This site poses a problem of mixed chemistry: a greasy helical patch lies among lysines and arginines, with a lone glutamate at its edge. A binder has to cover the greasy surface without leaving the positive charges buried and unpaired. The target is an HK97 gp10 family phage protein from Gemella, possibly one domain of it, and the binder is a nanobody. The structures are models, and every effect on binding described here comes from a computed interface score, not from an experiment.

Target sequence: MSNIISIGISDFGLQEYLETYPLKVHIIADKAAYKAAKEGRALLLVTSPVKSGRYARGWSVRNNTTVASGIEYVVHNKNSPYSVHLLEDGHEMFIRGVYTGKRVAGIPHFEKAKEKAGDLFEQYFDDGLRSLD

Starting nanobody, the first baseline: QVQLVESGGGLVQAGGSLRLSCAASGFTHPIMAAWWYRQAPGKEREWVAAITMGIGTTWYADSVKGRFTISRDNAKNTVYLQMNSLKPEDTAVYYCNVYVDVSPEGIEDYWGQGTQVTVSA

A model of the two together, with the target as the first chain:
């Protein structure tokens, strides 16, 4: 059912860090989220049934960070006729990857890409936090 | 002066092996993903294998699963295709295709010249 990759900051004790080290943690989370979103873009590109041409070149990372949403990077296809959102607890990132092909074969690969991108964000964020004293 | 140089093609008997290389040079932005495609005479170009350059996740066409292995060496900016248990139907020109991360909202792709693989019965 879900076709949005969300990279959120609410599930890792991040709130406590933001209250204590707001600038440093924000920078670390932003870098981790961006890096994970770029990997998610690469994963969607390689798992998409359409692997060349204008559609393949349309996979993009958009920074949708706001005060209300917190850090949010969205992976989507800018050359797709539509976008899909997954809304969660308001603090998670939205990835708007859209499969425009006649097949929904990308849905299982989309969920795999979503899971891996989330795992990578956690890894990158944790690595970044370990550099703090 | 972006350049993709493919090598390792040739003539081989069925059941044999070949290793293709795609060496990338002149890129000022990171390569994010790479593919091998192939095109047999009179056929449309078809996807064979793909890899993400960052974490190295691989995907394969059903026709080559278990026989071909795509890999990369980021220090050499090179992508490989190990082709084992080759069959006459693997005969084609093999192309390297890479996608480059030129901005958060944009990617560009580049193609190599191709290398001929011929598998005799």
């Amino acid at each position: 059912m879900s076709n949005i990759i969300s990279i959120g900051i609410s599930d890792f004790g991040l709130q406590e860090y933001l209250e204590t080290y707001p600038l440093k943690v924000h920078i670390i989370a932003d870098k981790a989220a961006y890096k994970a979103a770029k990997e998610g873009r690469a994963l969607l590109l390689v798992t998409s049934p359409v692997k060349s041409g204008r559609y393949a070149r349309g996979w993009s990372v958009r920074n949708n960070t706001t005060v209300a949403s917190g850090i949010e990077y969205v992976v989507h296809n800018k050359n797709s006729p539509y976008s899909v959102h997954l809304l969660e607890d308001g603090h998670e990132m939205f990835i708007r990857g859209v499969y425009t092909g006649k097949r929904v074969a990308g849905i299982p690969h989309f969920e795999k890409a979503k899971e891996k991108a989330g795992d990578l964000f956690e890894q990158y964020f944790d690595d970044g936090l370990r550099s703090l004293d | 002066q972006v350049q993709l140089v493919e090598s390792g093609g040739g003539l081989v008997q069925a059941g044999g092996s070949l290793r293709l290389s795609c060496a990338a040079s002149g890129f000022t932005h990171p390569i994010m993903a790479a593919w091998w495609y192939r095109q047999a005479p009179g056929k449309e170009r078809e996807w064979v294998a793909a890899i993400t350059m960052g974490i190295g996740t691989t995907w394969y066409a059903d026709s080559v699963k278990g026989r071909f292995t795509i890999s990369r060496d980021n220090a050499k900016n090179t992508v490989y295709l190990q082709m084992n248990s080759l069959k006459p139907e693997d005969t084609a020109v093999y192309y390297c295709n890479v996608y480059v991360d030129v901005s958060p909202e944009g990617i560009e792709d580049y193609w190599g010249q191709g290398t001929q693989v011929t598998v005799s019965a």

Residues are numbered sequentially along each chain. In the starting model, the nanobody's CDR2 covers the greasy patch: Ala50, Thr52, Ile55, Thr57 and Trp59 reach target residues including Leu43, Val46 and Leu120. In CDR3, Tyr99 packs on target Leu45 and Ala56, Asp101 forms salt bridges with target Lys38 and Arg41, and Asp109 pairs with target Arg57. Met32 in CDR1 rests on target Arg41 and Ala42.

The first mutant carries T52I and G54N, both in CDR2. It is predicted to impair binding. In the baseline, Thr52 packs on target Ala42, Leu43 and Val46, while Gly54 only grazes target Glu39. The mutant's placement is too uncertain to read new contacts. The bulkier Ile52 may fit poorly, but the pair doesn't show which mutation is at fault. The baseline stays.

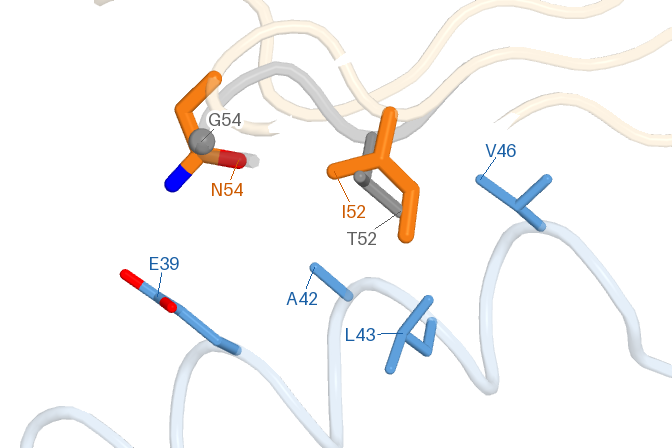
T52I and G54N, with the old side chains in gray, the new ones in orange and target residues Glu39, Ala42, Leu43 and Val46 in blue. Dashes in these pictures mark polar contacts in a single prediction; only those that persist from model to model count as bonds in the text.

S103T and I107V come next, both in CDR3. This mutant is a poorer predicted binder. Ser103 uses its backbone to hydrogen-bond with target Arg41, and Ile107 packs on target Arg41 and Arg57. No dependable model shows what replaces these contacts. Valine is smaller than isoleucine, so lost packing at 107 is a plausible cause, though S103T could also contribute. The baseline is unchanged.

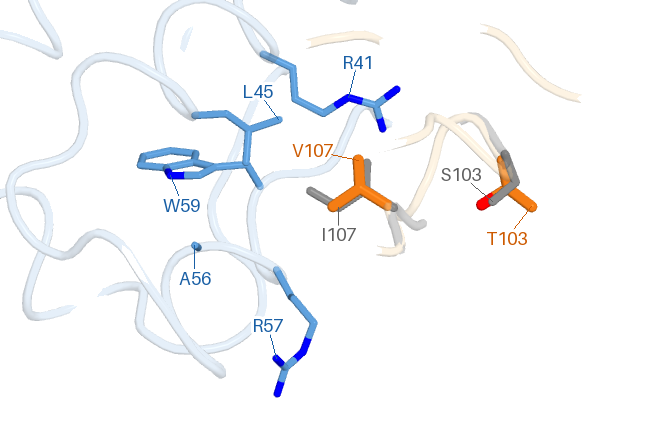
S103T and I107V near target residues Arg41, Leu45, Ala56, Arg57 and Trp59.

The next mutant combines A33Y in CDR1, A50T in CDR2 and D109E in CDR3, and is expected to reduce affinity. Ala33 makes only slight contact with target Leu45 and Val46, Ala50 packs on Val46, and Asp109 holds its salt bridge with Arg57. The new arrangement can't be read reliably. Tyrosine is far bulkier than alanine, so crowding at 33 is possible, but three mutations together leave the cause open. The baseline holds.

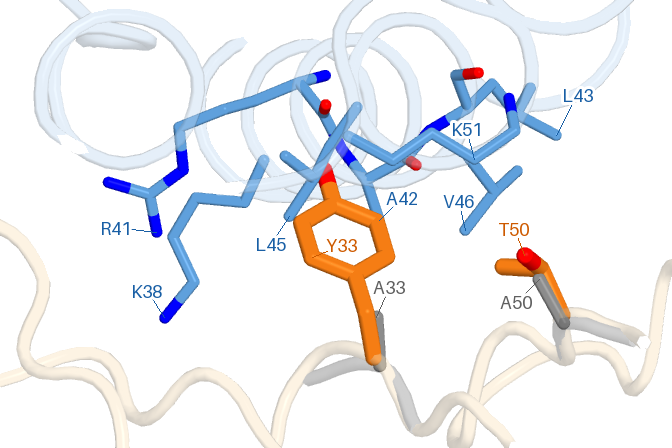
A33Y and A50T laid onto the earlier design's pose, with target residues Lys38, Arg41, Ala42, Leu43, Leu45, Val46 and Lys51.

G54N in CDR2 and P104S in CDR3 make up the next mutant, which is predicted to be beneficial. Asn54 now hydrogen-bonds with target Glu39 and packs on it, where Gly54 had little contact. Pro104 packs on target Tyr34 and bonds through its backbone to Arg41 and Val61; Ser104 keeps all of this, adds packing on Val61 and gains a backbone hydrogen bond to Ser60. Contacts with target Lys51 from Trp35, Trp47 and Tyr99 disappear. The polar Asn54 plausibly suits Glu39, but the gain belongs to the pair. Both mutations enter the baseline.

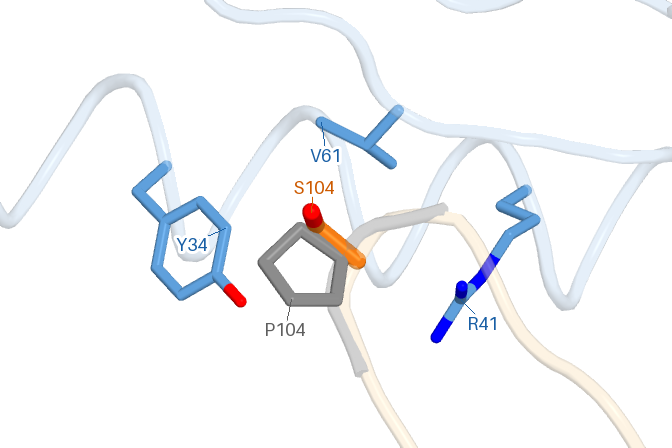
P104S near target residues Tyr34, Arg41 and Val61.

T52Y in CDR2 is joined by E105W and G106D in CDR3. The mutant is predicted to be strongly deleterious. Thr52 packs on target Ala42, Leu43 and Val46, the backbone of Glu105 hydrogen-bonds with Lys78, and Gly106 lies at the fringe of Arg41. The model gives no trustworthy view of the replacements. E105W removes a negative charge near Lys78, which may hurt, but no single mutation can be blamed. The baseline remains as it was.

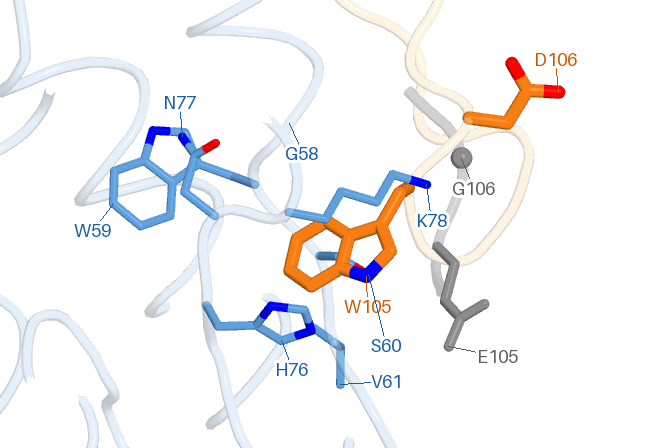
E105W and G106D laid onto the earlier design's pose, with target residues Gly58, Trp59, Ser60, Val61, His76, Asn77 and Lys78.

T57E, a lone mutation in CDR2, is predicted to improve binding. Thr57 packs on target Leu43; Glu57 keeps that contact and adds a salt bridge with target Lys116. Nearby, Ile55 gains Leu43 but gives up Glu39, and Trp59 gains Val46. The new pairing of opposite charges is the likely source of the benefit. Glu57 joins the baseline.

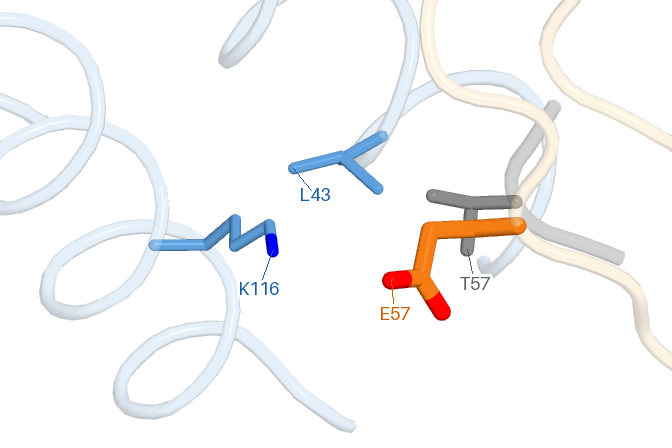
T57E near target residues Leu43 and Lys116.

The next mutant brings together I51L in CDR2 with D101N and S104N in CDR3. It is expected to reduce affinity by a large margin. Ile51 has only marginal contact with target Val46. Asp101 bridges Lys38 and Arg41, and Ser104 packs on Tyr34 and Val61 while its backbone bonds to Arg41, Ser60 and Val61. The fate of these contacts is unclear. Asn101 has no negative charge to offer the two basic residues, a likely contributor among three mutations. None is kept.

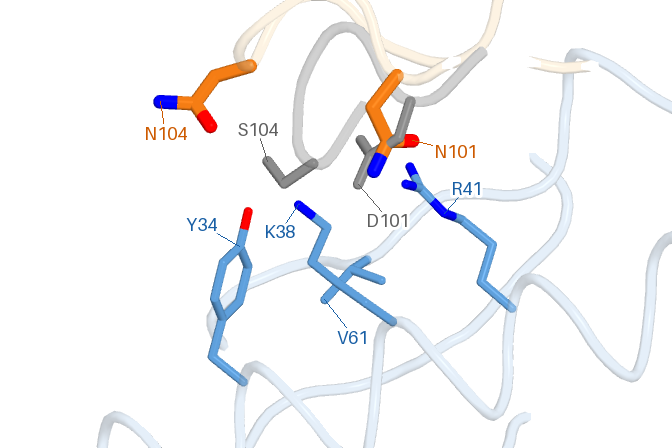
D101N and S104N laid onto the earlier design's pose, with target residues Tyr34, Lys38, Arg41 and Val61.

Y99E stands alone in CDR3. It is a far poorer predicted binder. In the baseline, Tyr99 packs on target Leu45, Ala56 and Arg57; Glu99 keeps only Leu45. Backbone hydrogen bonds from Ser103 and Ser104 to Arg41 also vanish, while Met32 and Asp101 pick up packing on Lys38. Losing the aromatic surface probably costs more than a negative charge near Arg57 can repay. Tyr99 stays in the baseline.

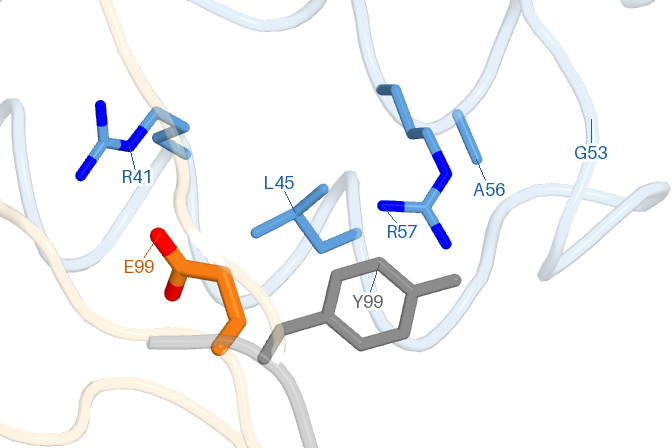
Y99E near target residues Arg41, Leu45, Gly53, Ala56 and Arg57.

Y99W and E105D, both in CDR3, are tried together, and the mutant is predicted to be neutral. Trp99 packs on the same three target residues as Tyr99. Asp105 keeps the backbone hydrogen bond to Lys78 and adds one to Ser60. Trp35 and Trp47 gain packing on Lys51, while Trp35 loses Leu45 and Ile107 loses Trp59. Both replacements keep the character of the originals, one aromatic and one acidic, which fits the small effect. The baseline is not updated.

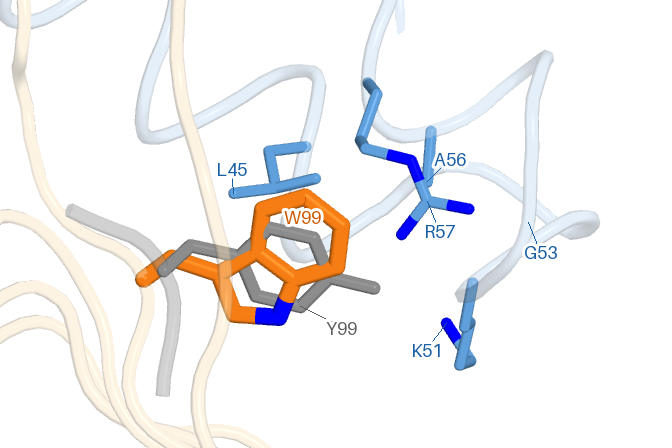
Y99W near target residues Leu45, Lys51, Gly53, Ala56 and Arg57.

Y99W returns, this time with E105T. The mutant is predicted to be very harmful. The starting contacts are again Tyr99 on Leu45, Ala56 and Arg57, and the Glu105 backbone bonded to Lys78; the new ones can't be made out with confidence. Since this mutant differs from the previous one only at 105, threonine there is predicted to be much worse than aspartate. Loss of the acidic charge near Lys78 is a reasonable inference. The baseline still has Tyr99 and Glu105.

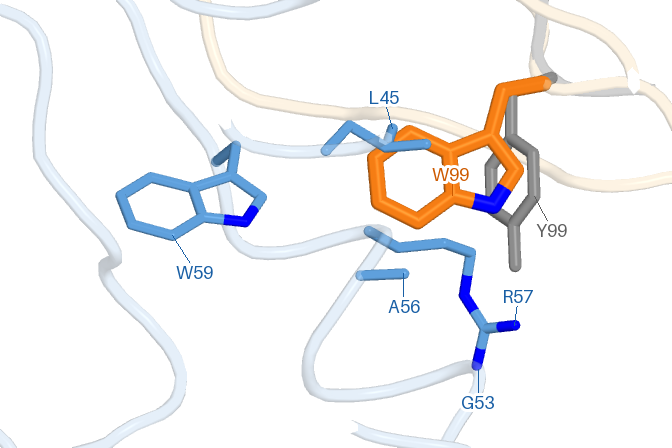
Y99W laid onto the earlier design's pose, with target residues Leu45, Gly53, Ala56, Arg57 and Trp59.

M32E in CDR1, I55F in CDR2 and I107F in CDR3 form the next mutant, which is predicted to impair binding severely. Met32 packs on target Arg41 and Ala42, Ile55 on Leu43 and Leu120, and Ile107 on Arg41, Leu45, Arg57 and Trp59. No reliable picture of the new contacts emerges. Two phenylalanines may be too large for spots that hold isoleucine, but the effects can't be separated. The baseline does not move.

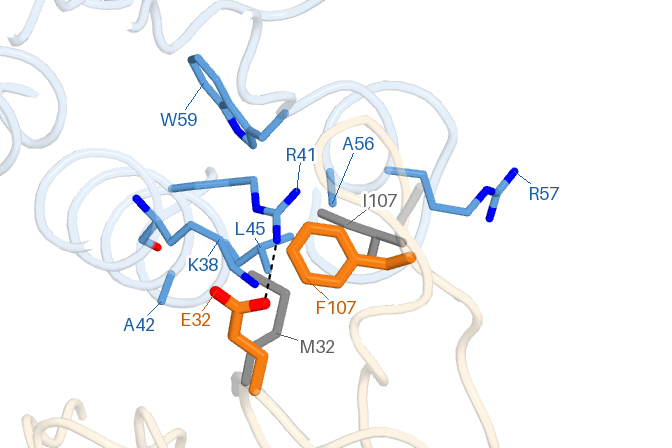
M32E and I107F near target residues Lys38, Arg41, Ala42, Leu45, Ala56, Arg57 and Trp59.

The next mutant has A50V in CDR2, with Y99W and G106R in CDR3. It is expected to enhance affinity. Val50 still packs on target Val46, Trp99 keeps Leu45, Ala56 and Arg57, and Arg106, like Gly106, lies only at the edge of Arg41. Trp47 gains Lys51, but Trp35 loses Leu45, Thr52 loses Leu43 and Ile107 loses Trp59. Valine offers more greasy surface than alanine, a possible help, yet the contact changes don't clearly explain the gain. All three mutations enter the baseline together.

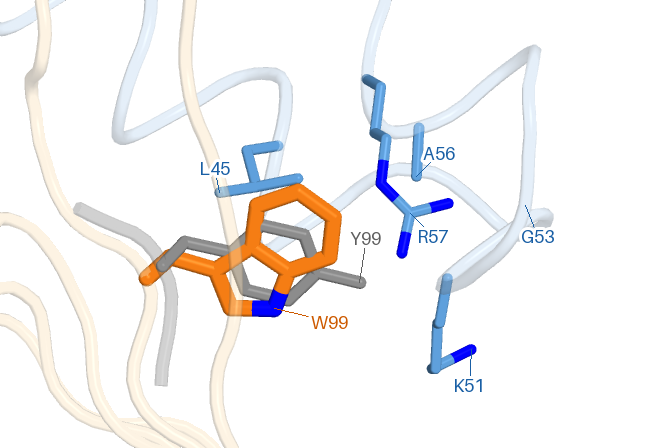
Y99W near target residues Leu45, Lys51, Gly53, Ala56 and Arg57.

E57D in CDR2 is combined with W99K and D109E in CDR3. This mutant is predicted to be highly deleterious. Glu57 packs on target Leu43 and bridges Lys116, Trp99 packs on Leu45, Ala56 and Arg57, and Asp109 bridges Arg57. What the mutant makes of these contacts is uncertain. Lys99 would bring a positive charge toward Arg57 and lose the aromatic ring, a likely liability, though the other mutations may matter too. The baseline is retained.

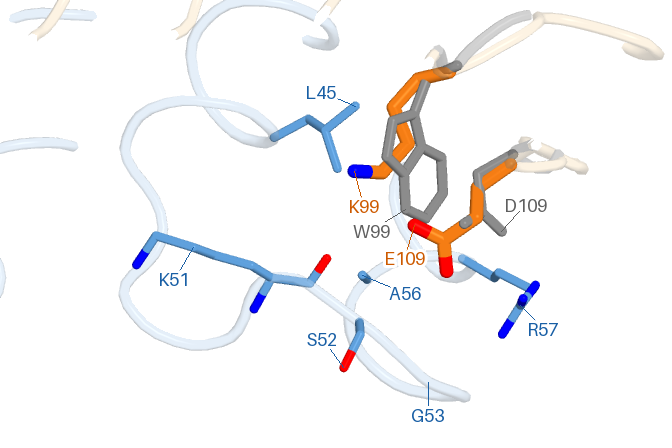
W99K and D109E laid onto the earlier design's pose, with target residues Leu45, Lys51, Ser52, Gly53, Ala56 and Arg57.

E105I, alone in CDR3, is predicted to impair binding greatly. The only listed contact of Glu105 is its backbone hydrogen bond to target Lys78, which by itself doesn't explain why the side chain matters so much. The mutant's own contacts remain unclear. Isoleucine removes the negative charge near that lysine, the most plausible reason. Glu105 stays.

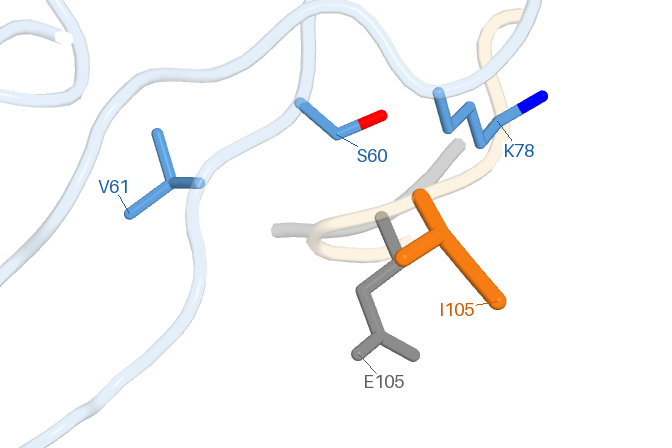
E105I near target residues Ser60, Val61 and Lys78.

I55Y, a single mutation in CDR2, is a much poorer predicted binder. Ile55 packs on target Glu39, Leu43, Lys116 and Leu120, and the model can't place the mutant well enough to show what Tyr55 touches. Tyrosine is larger and more polar than isoleucine, so a poor fit in this mostly greasy spot is a fair inference. Ile55 stays in the baseline.

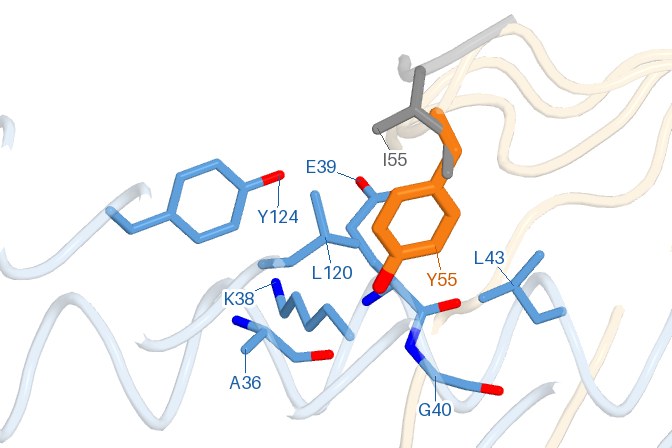
I55Y laid onto the earlier design's pose, with target residues Ala36, Lys38, Glu39, Gly40, Leu43, Leu120 and Tyr124.

The best design overall is therefore the baseline carrying A50V, G54N, T57E, Y99W, P104S and G106R. It is predicted to bind far better than the starting nanobody, with moderate confidence in its modelled interface.

Final nanobody: QVQLVESGGGLVQAGGSLRLSCAASGFTHPIMAAWWYRQAPGKEREWVAVITMNIGETWYADSVKGRFTISRDNAKNTVYLQMNSLKPEDTAVYYCNVWVDVSSERIEDYWGQGTQVTVSA

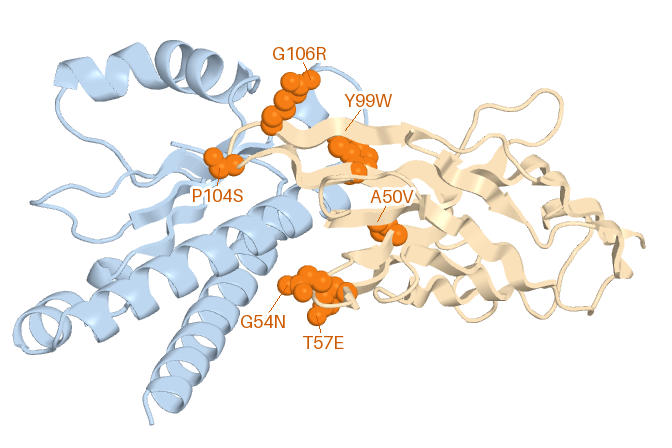
The whole final complex, with the target in pale blue, the binder in pale orange and the side chains that differ from the start as orange spheres.

The predictions favor a binder that covers this target's greasy patch and answers its basic residues with acids. In CDR2, position 55 wants isoleucine over Leu43 and Leu120; tyrosine is predicted to be harmful there, and phenylalanine appears only in a failing combination. Position 57 wants glutamate, which reaches Lys116. Asn54 suits Glu39 in the model, although its benefit was seen only alongside Ser104, and Val50 is supported only as part of a group. Thr52 is best kept, since its isoleucine and tyrosine replacements both sit in weaker mutants.

In CDR3, position 99 needs a broad aromatic side chain over Leu45, Ala56 and Arg57. Tyrosine and tryptophan both serve, glutamate is predicted to be strongly harmful, and lysine is a poor prospect. Position 105 should stay acidic near Lys78: aspartate is tolerated in a neutral pair, while isoleucine alone is predicted to be very damaging. Asp101 and Asp109 are worth keeping for their salt bridges with Lys38, Arg41 and Arg57, though their replacements were tested only in company. Ile107 also looks worth keeping, with the same caution. The main things to avoid are losing negative charge beside the target's lysines and arginines, and putting oversized side chains where isoleucine already fits.